The target was an antibiotic biosynthesis monooxygenase from Pseudomonadota: MTHLIAIAATARAKANRSEELGAAFMALVAPSRAEPGSIVYELHRSTQDADLWMVYEVWASQEAFDAHLATAHLQAFLGRAPELVEGDIDIQPFVPLTRAP

The starting antibody Fv, numbered sequentially along each chain: VH: EVQLVQSGAEVKKPGSSVKVSCKASGYTRSLLLMHWVRQAPGQSLEWIGYINLFTRNTDYNQKFKNRATLTVDNPTNTAYMELSSLRSEDTAFYYCVNRSFTGYYWGQGTLVTVSS VL: DIQLTQSPSTLSASVGDRVTITCRASESLLVEGVNLLTWFQQKPGKAPKLLMYAASKLHSGVPSRFSGSGSGTEFTLTISSLQPDDFATYYCQQSVLVPFSFGQGTKVEVK

A model of the two together, with the target as the first chain:
């Protein structure tokens, strides 16, 4: 019944806000990893574009991912994102093919 | 540049059902939760519920939980709100609303009139 | 459930006036240093438009005569010099707890 879901979340910082965006993302890492059903939560910065950030996530179920969206730490990030992110955050869901369900 | 376009106005009899559509266009990969909100003429806004566009999971205002059904059709990028057992007090503008991380998008509204 | 109470319900004003609208929440809206309160502007026959997010941050394209302040349970929307385009109804909205809720609205109308 329960199926793993992987998420690739990609964001580009506004001009001169990349360090602030990175700090806002870093503040999510520890509390997100502590959530029930968090399997992977890893922050990445592009080696070719210092304004480009990516979070790779794996959740034990779709319900775990929904619960993540409702957490206090993610809700607080929503209050910061419009001033830090150019455009919007690109969210793509995936099925992990090499990780058992 | 995301747009939410809703289906047209409807006139319904008490006891029937209505299904309002909301089609998203533009760059939709940033859209996470589709909310539905209504506003009776001259009244404030009232939250009905949301659907997660990736997982299909829903959460409803308890007032509507037994009468409202939120669904999504991924191939067409279209969300739906169905409200059953309509009463005259369900006469309102119904809005789809999407809050992304940086955006806030409202559909144009769909007037549903419930009268005999 | 979190209730939002706006005051006043109706406000009569002239172009050029300073206008202040308040929103009081039954519980704190401060979450990890961010107030999860949003202000919307609505004109008759139109969908609401986002005005401010996080209590005090202007949405892109909103004139600088709009400002927001407050934290926790008390919030204020201020229009420093009212313009003809500003006659509308204003709503606050909380996104801390389901069911999400709106204030009852404040109608700003010509004196």
């Amino acid at each position: 019944m329960t199926h793993l879901i992987a998420i690739a979340a990609t964001a580009r910082a506004k001009a001169n806000r990349s360090e602030e965006l990175g700090a806002a993302f870093m503040a999510l890492v520890a509390p997100s990893r502590a959530e029930p059903g968090s399997i992977v939560y890893e922050l990445h910065r592009s080696t070719q574009d210092a304004d480009l950030w990516m979070v790779y996530e794996v959740w034990a179920s779709q319900e775990a991912f929904d619960a993540h969206l409702a957490t206090a730490h993610l809700q607080a990030f929503l209050g910061r994102a419009p001033e830090l992110v150019e455009g919007d955050i690109d969210i793509q869901p995936f099925v992990p093919l090499t990780r058992a369900p | 540049e995301v747009q939410l376009v809703q289906s047209g106005a409807e006139v319904k009899k008490p006891g029937s059902s209505v299904k309002v559509s909301c089609k998203a266009s533009g760059y939709t990969r940033s859209l996470l939760l589709m909310h539905w909100v209504r506003q009776a003429p001259g009244q404030s806004l009232e939250w009905i519920g949301y659907i997660n566009l990736f997982t299909r999971n829903t959460d409803y205002n308890q007032k509507f939980k037994n009468r409202a059904t939120l669904t999504v059709d991924n191939p067409t990028n279209t969300a739906y709100m169905e409200l059953s057992s309509l009463r005259s007090e369900d006469t309102a503008f119904y809005y789809c609303v999407n809050r992304s991380f940086t955006g806030y998008y409202w559909g144009q509204g769909t007037l549903v009139t419930v009268s005999s | 459930d979190i209730q939002l109470t706006q005051s006043p319900s109706t406000l009569s004003a002239s172009v050029g006036d300073r206008v202040t609208i308040t929103c009081r929440a039954s519980e704190s809206l401060l979450v990890e240093g961010v107030n999860l309160l949003t202000w919307f502007q609505q004109k008759p026959g139109k969908a609401p438009k986002l005005l401010m997010y996080a209590a005090s941050k202007l949405h892109s394209g909103v004139p600088s005569r709009f400002s927001g302040s407050g934290s926790g349970t008390e919030f204020t929307l201020t229009i420093s010099s009212l313009q003809p385009d500003d006659f509308a109804t204003y709503y606050c909205q909380q996104s801390v707890l389901v069911p999400f809720s709106f204030g009852q609205g404040t109608k700003v109308e010509v004196k």

All structures and changes in binding were computed, not measured.

## Heavy 52, light 53

For the variant with heavy Asn52 to Glu and light Tyr53 to Trp, we'd expect much weaker binding than for the starting baseline. Asn52 had hydrogen-bonded to target Asp66, and Tyr53 had rested on target Pro82. The variant could not be placed reliably, perhaps because glutamate repelled Asp66 or the indole was too bulky.

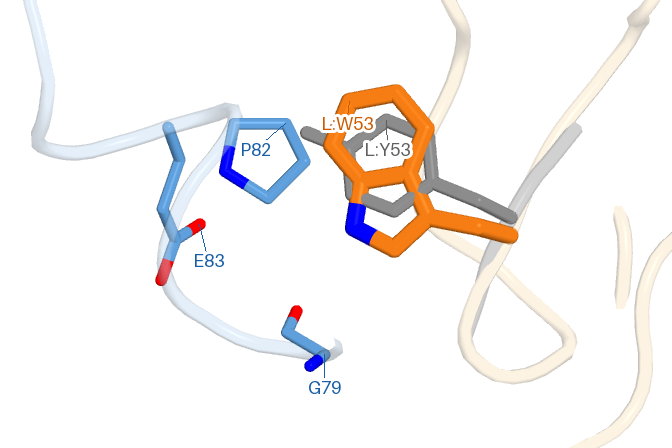
Light Tyr53 (gray) to Trp (orange), overlaid on the earlier pose, with target Gly79, Pro82 and Glu83 in blue. Here and below, any dashes link polar atoms that lie close in one sampled model; some don't hold up in repeat predictions, and the text doesn't count them.

## Heavy 29, light 32

Predicted affinity for heavy Arg29 to Gly with light Glu32 to Leu went down. Glycine gave up a salt bridge to target Asp90, a backbone hydrogen bond to Ile91 and packing against Gln92. Leucine kept target His73 and traded Ala72 for Ala76, so the missing arginine seemed the likelier cause.

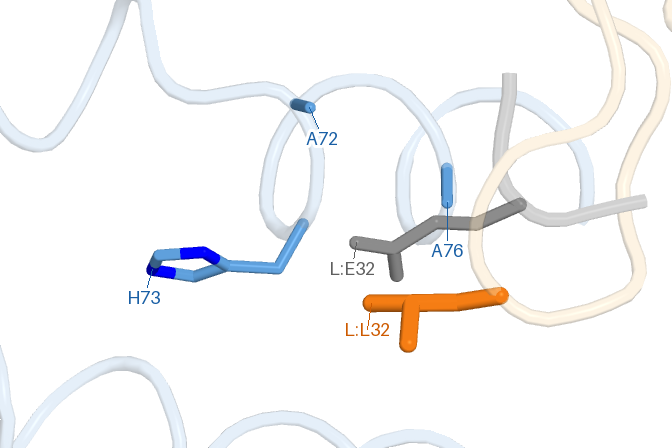
Light Glu32 to Leu, with target Ala72, His73 and Ala76.

## Heavy 30 and 102

Heavy Ser30 to Lys and Thr102 to Ser sent modelled binding far below the baseline. Both original residues had met target Asp88, and Thr102 had also nestled against Ala81, Pro82 and Val85. No dependable complex emerged. Lysine may have been too long, or threonine's methyl may have been needed.

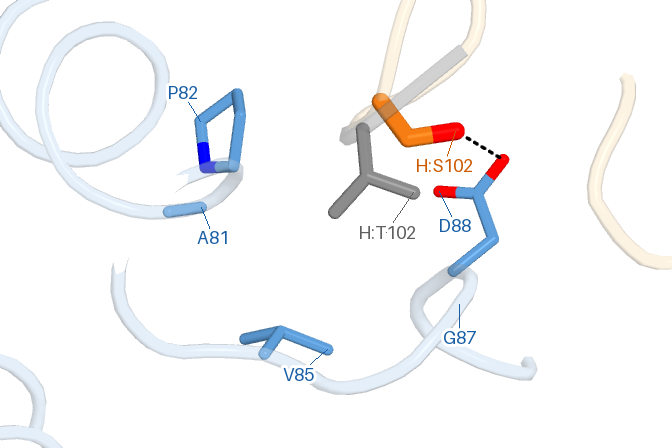
Heavy Thr102 to Ser, with target Ala81, Pro82, Val85 and Asp88.

## Heavy 27 and 33

With heavy Tyr27 to His and Leu33 to Phe, the antibody was predicted to bind less tightly. The shorter histidine lost the hydrogen bond to target Asp90. Phenylalanine reached target Leu69, but neighbouring heavy Leu32 left target Ile91, suggesting that the extra bulk merely redistributed the packing.

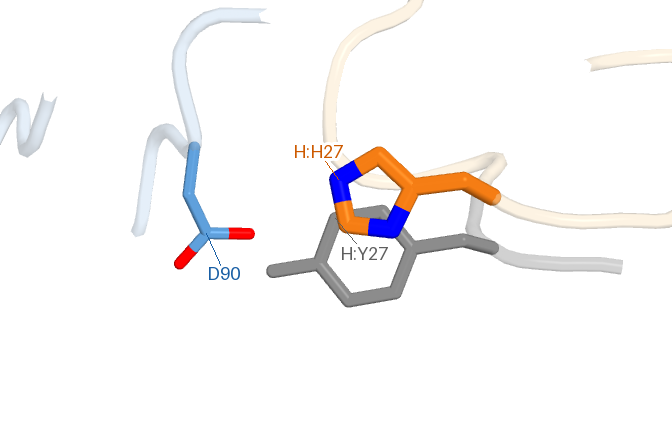
Heavy Tyr27 to His, with target Asp90.

## Heavy 105, light 31

Where heavy Tyr105 to Leu and light Val31 to Ile were made, computed affinity fell steeply. Tyr105 had only grazed target Asp88, and Val31 had leaned on target Ala72. Such modest contacts did not explain why the variant found no convincing binding mode.

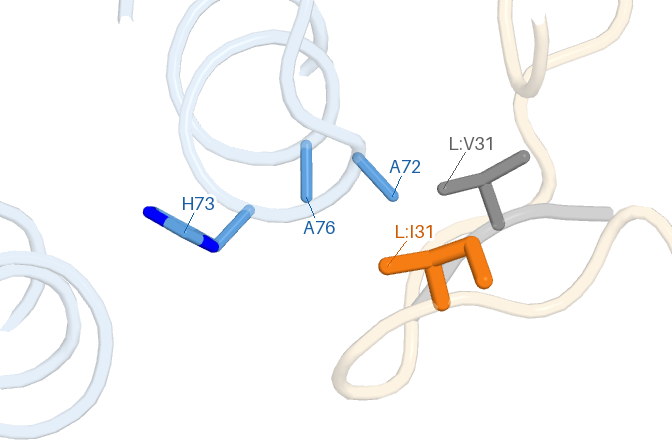
Light Val31 to Ile, with target Ala72, His73 and Ala76.

## Heavy 54, light 34

Heavy Phe54 to Met with light Val34 to Thr brought no appreciable predicted gain or loss. Methionine kept target Ile91 and Pro93 and added Phe65, so this greasy patch apparently did not require a ring. Threonine held target Ala76 but released Gly79 and Arg80, while light Tyr53 and Ala54 picked up Gly79. The baseline stayed.

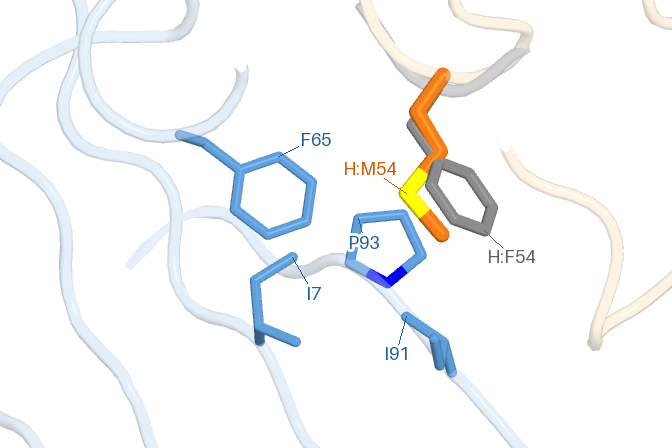
Heavy Phe54 to Met, with target Ile7, Phe65, Ile91 and Pro93.

## Heavy 57 and 103

For heavy Asn57 to Tyr with Gly103 to Thr, we'd expect much stronger binding, and both replacements entered the baseline. Tyrosine lay against target Asp66 without asparagine's hydrogen bond, and heavy Leu32 shifted from target Ile91 to Leu69. Thr103 made no lasting contact. The ring may have offered a broader packing surface, or replacing glycine may have stiffened CDR-H3.

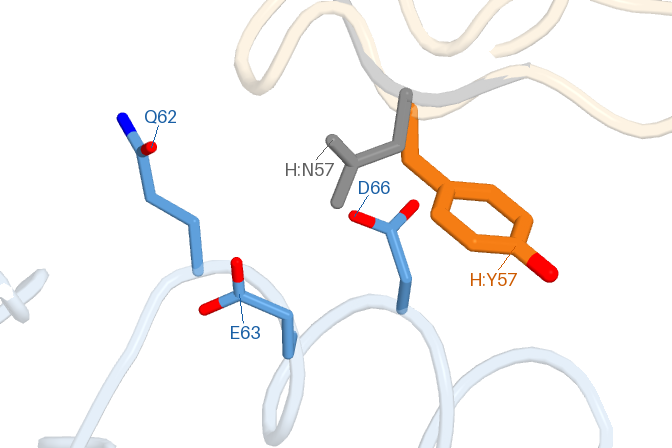
Heavy Asn57 to Tyr, with target Gln62, Glu63 and Asp66.

## Heavy 34 and 57

Predicted affinity dropped for heavy Met34 to Leu with Tyr57 to Asn. Asparagine restored its hydrogen bond to target Asp66, while heavy Leu32 lost target Leu69. This hinted that the ring was worth more than the bond, although position 34, never in steady contact with the target, could have acted indirectly.

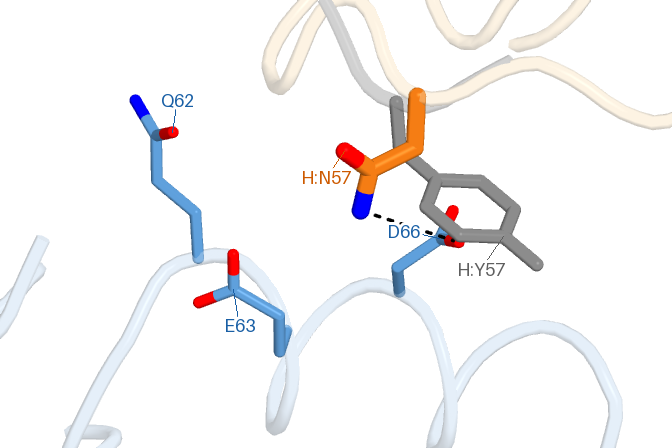
Heavy Tyr57 to Asn, with target Gln62, Glu63 and Asp66.

## Heavy 29 and 102

Heavy Arg29 to Ser and Thr102 to Ser left computed binding far below the baseline. Arg29 had gripped the target strand from Asp90 to Gln92, and Thr102 the preceding loop at Val85, Gly87 and Asp88. Trimming both probably removed too much support, and no trustworthy complex formed.

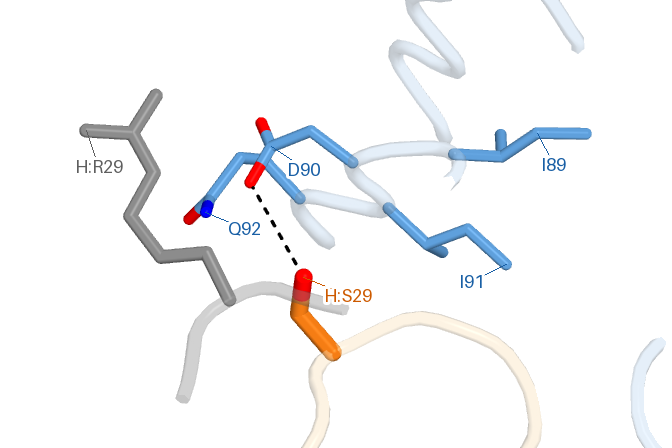
Heavy Arg29 to Ser, with target Ile89, Asp90, Ile91 and Gln92.

## Light 59 and 96

With light His59 to Asp and Val96 to Thr, the antibody was predicted to bind far more tightly, and both were carried forward. Thr96 met target Gln75, which valine had not, while position 59 stayed out of contact. CDR-H3 also resettled: heavy Phe101 gained target Leu74, Thr102 regained target Ala81, and Tyr105 hydrogen-bonded to target Asp88, at the cost of backbone hydrogen bonds at target Gly87 and Asp88. The more polar threonine plausibly suited the glutamine, but neither replacement was tested alone.

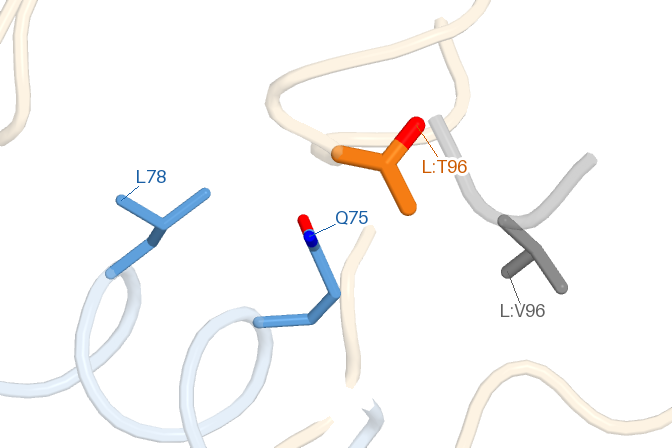
Light Val96 to Thr, the old binder overlaid on the new pose, with target Gln75 and Leu78.

## Heavy 101, light 36

Where heavy Phe101 to Met and light Leu36 to Asn were made, modelled affinity plunged. Methionine still reached target Leu74, Leu78, Ile89 and Ile91 but missed Phe77. Asn36 scarcely brushed target Gln75, which light Thr96 also lost. Either the missing aromatic contact or the loosening around Gln75 could have been responsible.

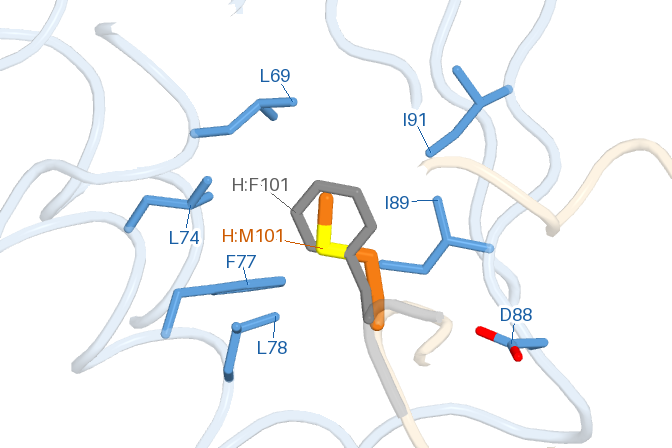
Heavy Phe101 to Met, with target Leu74, Phe77, Leu78, Ile89 and Ile91.

## Heavy 29 and 30

The variant with heavy Arg29 to Gly and Ser30 to Thr was dropped, with much poorer predicted binding. Thr30 still touched target Asp88, and glycine kept the backbone bond to Ile91. That pointed to arginine's side chain, with its bonds to target Asp90 and Gln92, as the probable loss.

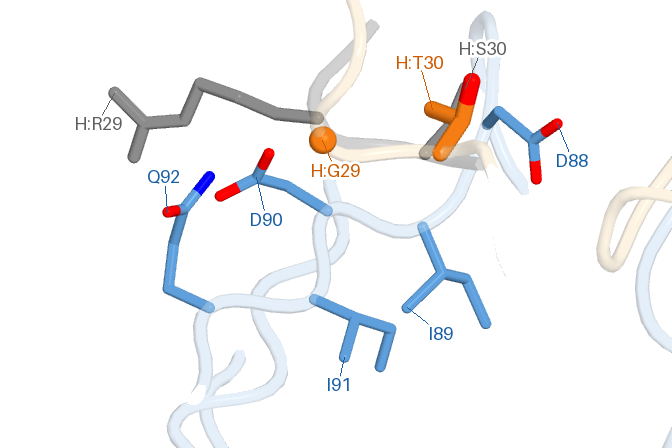
Heavy Arg29 to Gly and Ser30 to Thr, with target Asp88 through Gln92.

## Heavy 100, light 97

For heavy Ser100 to Asn with light Leu97 to Thr, we'd expect much weaker binding than the baseline's. Asparagine preserved the hydrogen bond to target Asp88, though heavy Tyr105 lost its own. Leu97 had sat against target Leu69, Leu74 and Leu78, its backbone bonded to Gln75. Threonine kept none of this, presumably being too short and polar for the leucine cluster.

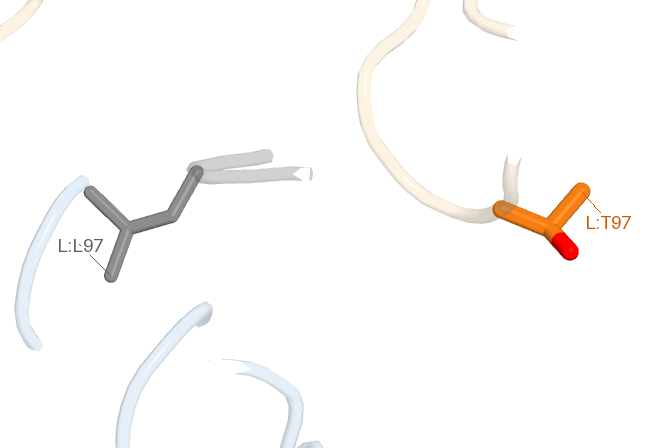
Light Leu97 to Thr, the old binder overlaid on the new pose, with no target residue near enough to draw.

## Heavy 29 and 102 again

Predicted affinity for heavy Arg29 to Ser with Thr102 to Gly went sharply down. Serine could not replace the salt bridge to target Asp90, and glycine had no side chain to offer Ala81, Pro82, Val85 or Asp88. Those losses were inferred, since the variant's placement was uncertain.

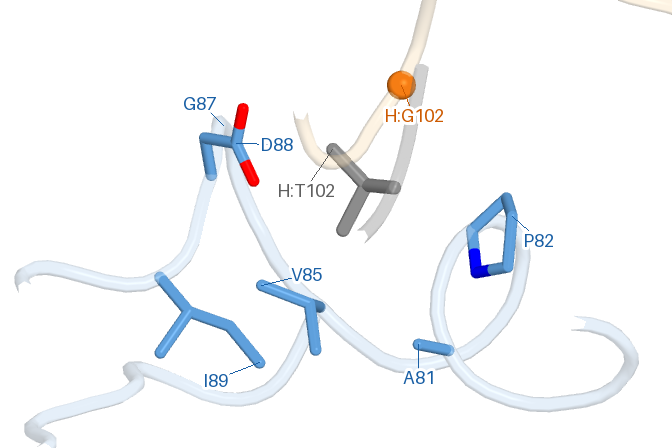
Heavy Thr102 to Gly, overlaid on the earlier pose, with target Ala81, Pro82, Val85 and Asp88.

## Heavy 55, light 53

Heavy Thr55 to Ile and light Tyr53 to Arg put modelled binding far under the baseline. Thr55 had hydrogen-bonded to target Asp66, while Tyr53 had covered target Pro82 and bonded to the Glu83 backbone. No clear arrangement emerged, possibly because isoleucine lacked a hydroxyl and arginine a ring to lay against proline.

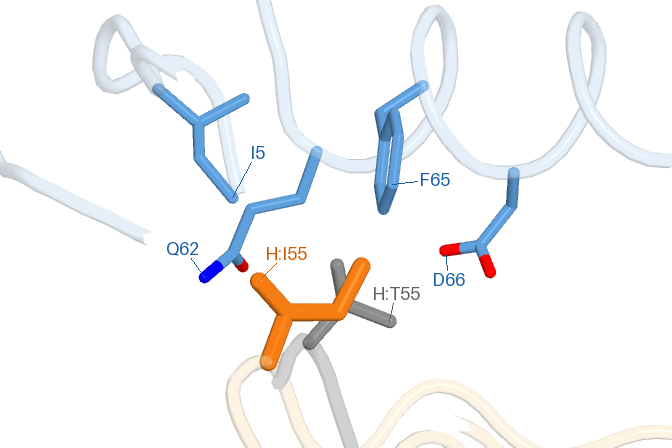
Heavy Thr55 to Ile, overlaid on the earlier pose, with target Ile5, Gln62, Phe65 and Asp66.

## Heavy 99 and 102

With heavy Arg99 to Ser and Thr102 to Val, the antibody was predicted to bind much less tightly, and its position was unresolved. Valine matched threonine's shape but had no hydroxyl for target Asp88. Arg99 had only skimmed target Leu78, though it may have supported the loop or complemented the acidic surface nearby.

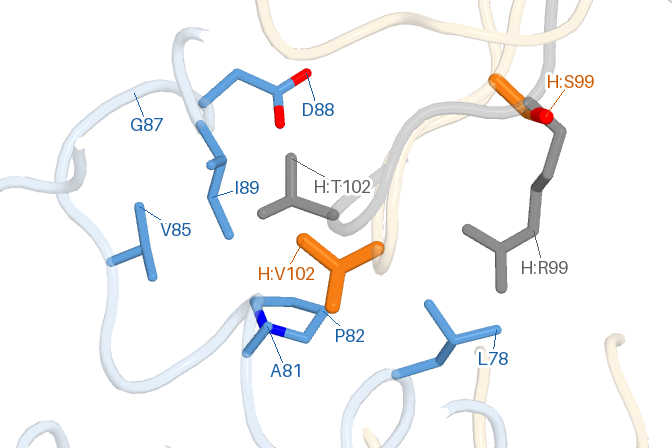
Heavy Arg99 to Ser and Thr102 to Val, overlaid on the earlier pose, with target Leu78, Pro82, Val85 and Asp88.

## Heavy 29, light 96

Where heavy Arg29 to Gly and light Thr96 to Tyr were made, computed affinity fell heavily. Glycine retained only glancing contact with the target's Asp90 strand. Tyrosine, perhaps too large, lost target Gln75, and heavy Phe101 came away from target Leu74 and Phe77.

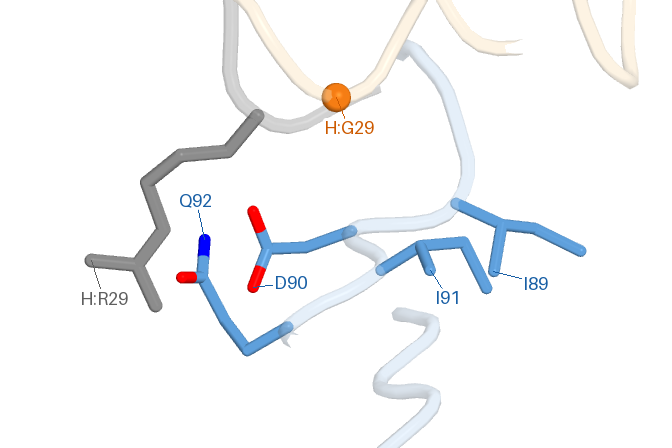
Heavy Arg29 to Gly, with target Ile89, Asp90, Ile91 and Gln92.

## Heavy 100 and light 97 again

The variant with heavy Ser100 to Leu and light Leu97 to Phe was discarded, with far worse predicted binding and no credible complex. Leucine's side chain could not hydrogen-bond to target Asp88, and phenylalanine, although hydrophobic, may have crowded the target's leucine cluster.

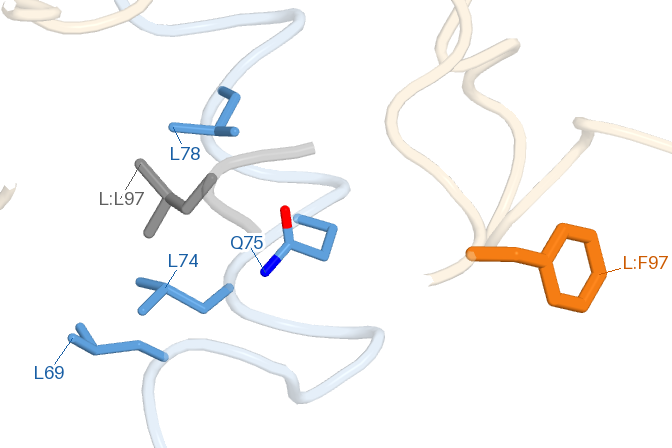
Light Leu97 to Phe, overlaid on the earlier pose, with target Leu69, Leu74, Gln75 and Leu78.

## What the predictions favored

The best design carried heavy Asn57 to Tyr and Gly103 to Thr, plus light His59 to Asp and Val96 to Thr, and was predicted to bind far better than the start.

Its sequence: VH: EVQLVQSGAEVKKPGSSVKVSCKASGYTRSLLLMHWVRQAPGQSLEWIGYINLFTRYTDYNQKFKNRATLTVDNPTNTAYMELSSLRSEDTAFYYCVNRSFTTYYWGQGTLVTVSS VL: DIQLTQSPSTLSASVGDRVTITCRASESLLVEGVNLLTWFQQKPGKAPKLLMYAASKLDSGVPSRFSGSGSGTEFTLTISSLQPDDFATYYCQQSTLVPFSFGQGTKVEVK

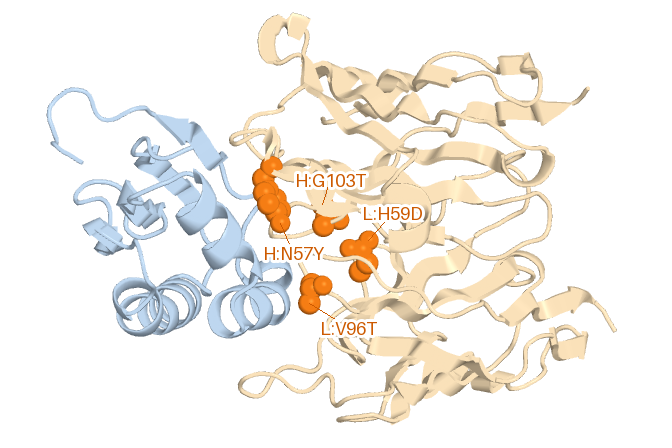
The final complex, target pale blue and binder pale orange, with side chains that differ from the start as orange spheres.

Because replacements came in pairs, each position's preference remained an inference. The predictions favored polar partners for the target's acids: arginine at heavy 29 and tyrosine at heavy 27 for Asp90, hydroxyls at heavy 100, 102 and 105 for Asp88, and neutral hydrogen bonding at heavy 52 and 55 for Asp66, with tyrosine at heavy 57 alongside.

For the target's hydrophobic patch around Leu74 and Leu78, they favored phenylalanine at heavy 101 and leucine at light 97. Light Leu36 and Thr96 suited target Gln75, light Tyr53 suited target Pro82, and heavy 54 accepted phenylalanine or methionine. Heavy Thr103 and light Asp59 accompanied gains without steady contacts of their own.

The predictions argued against shortening heavy Arg29, altering heavy Thr102, facing target Asp66 with an acid, exchanging hydroxyls for hydrocarbon beside the aspartates, or putting aromatic rings at light 96 and 97.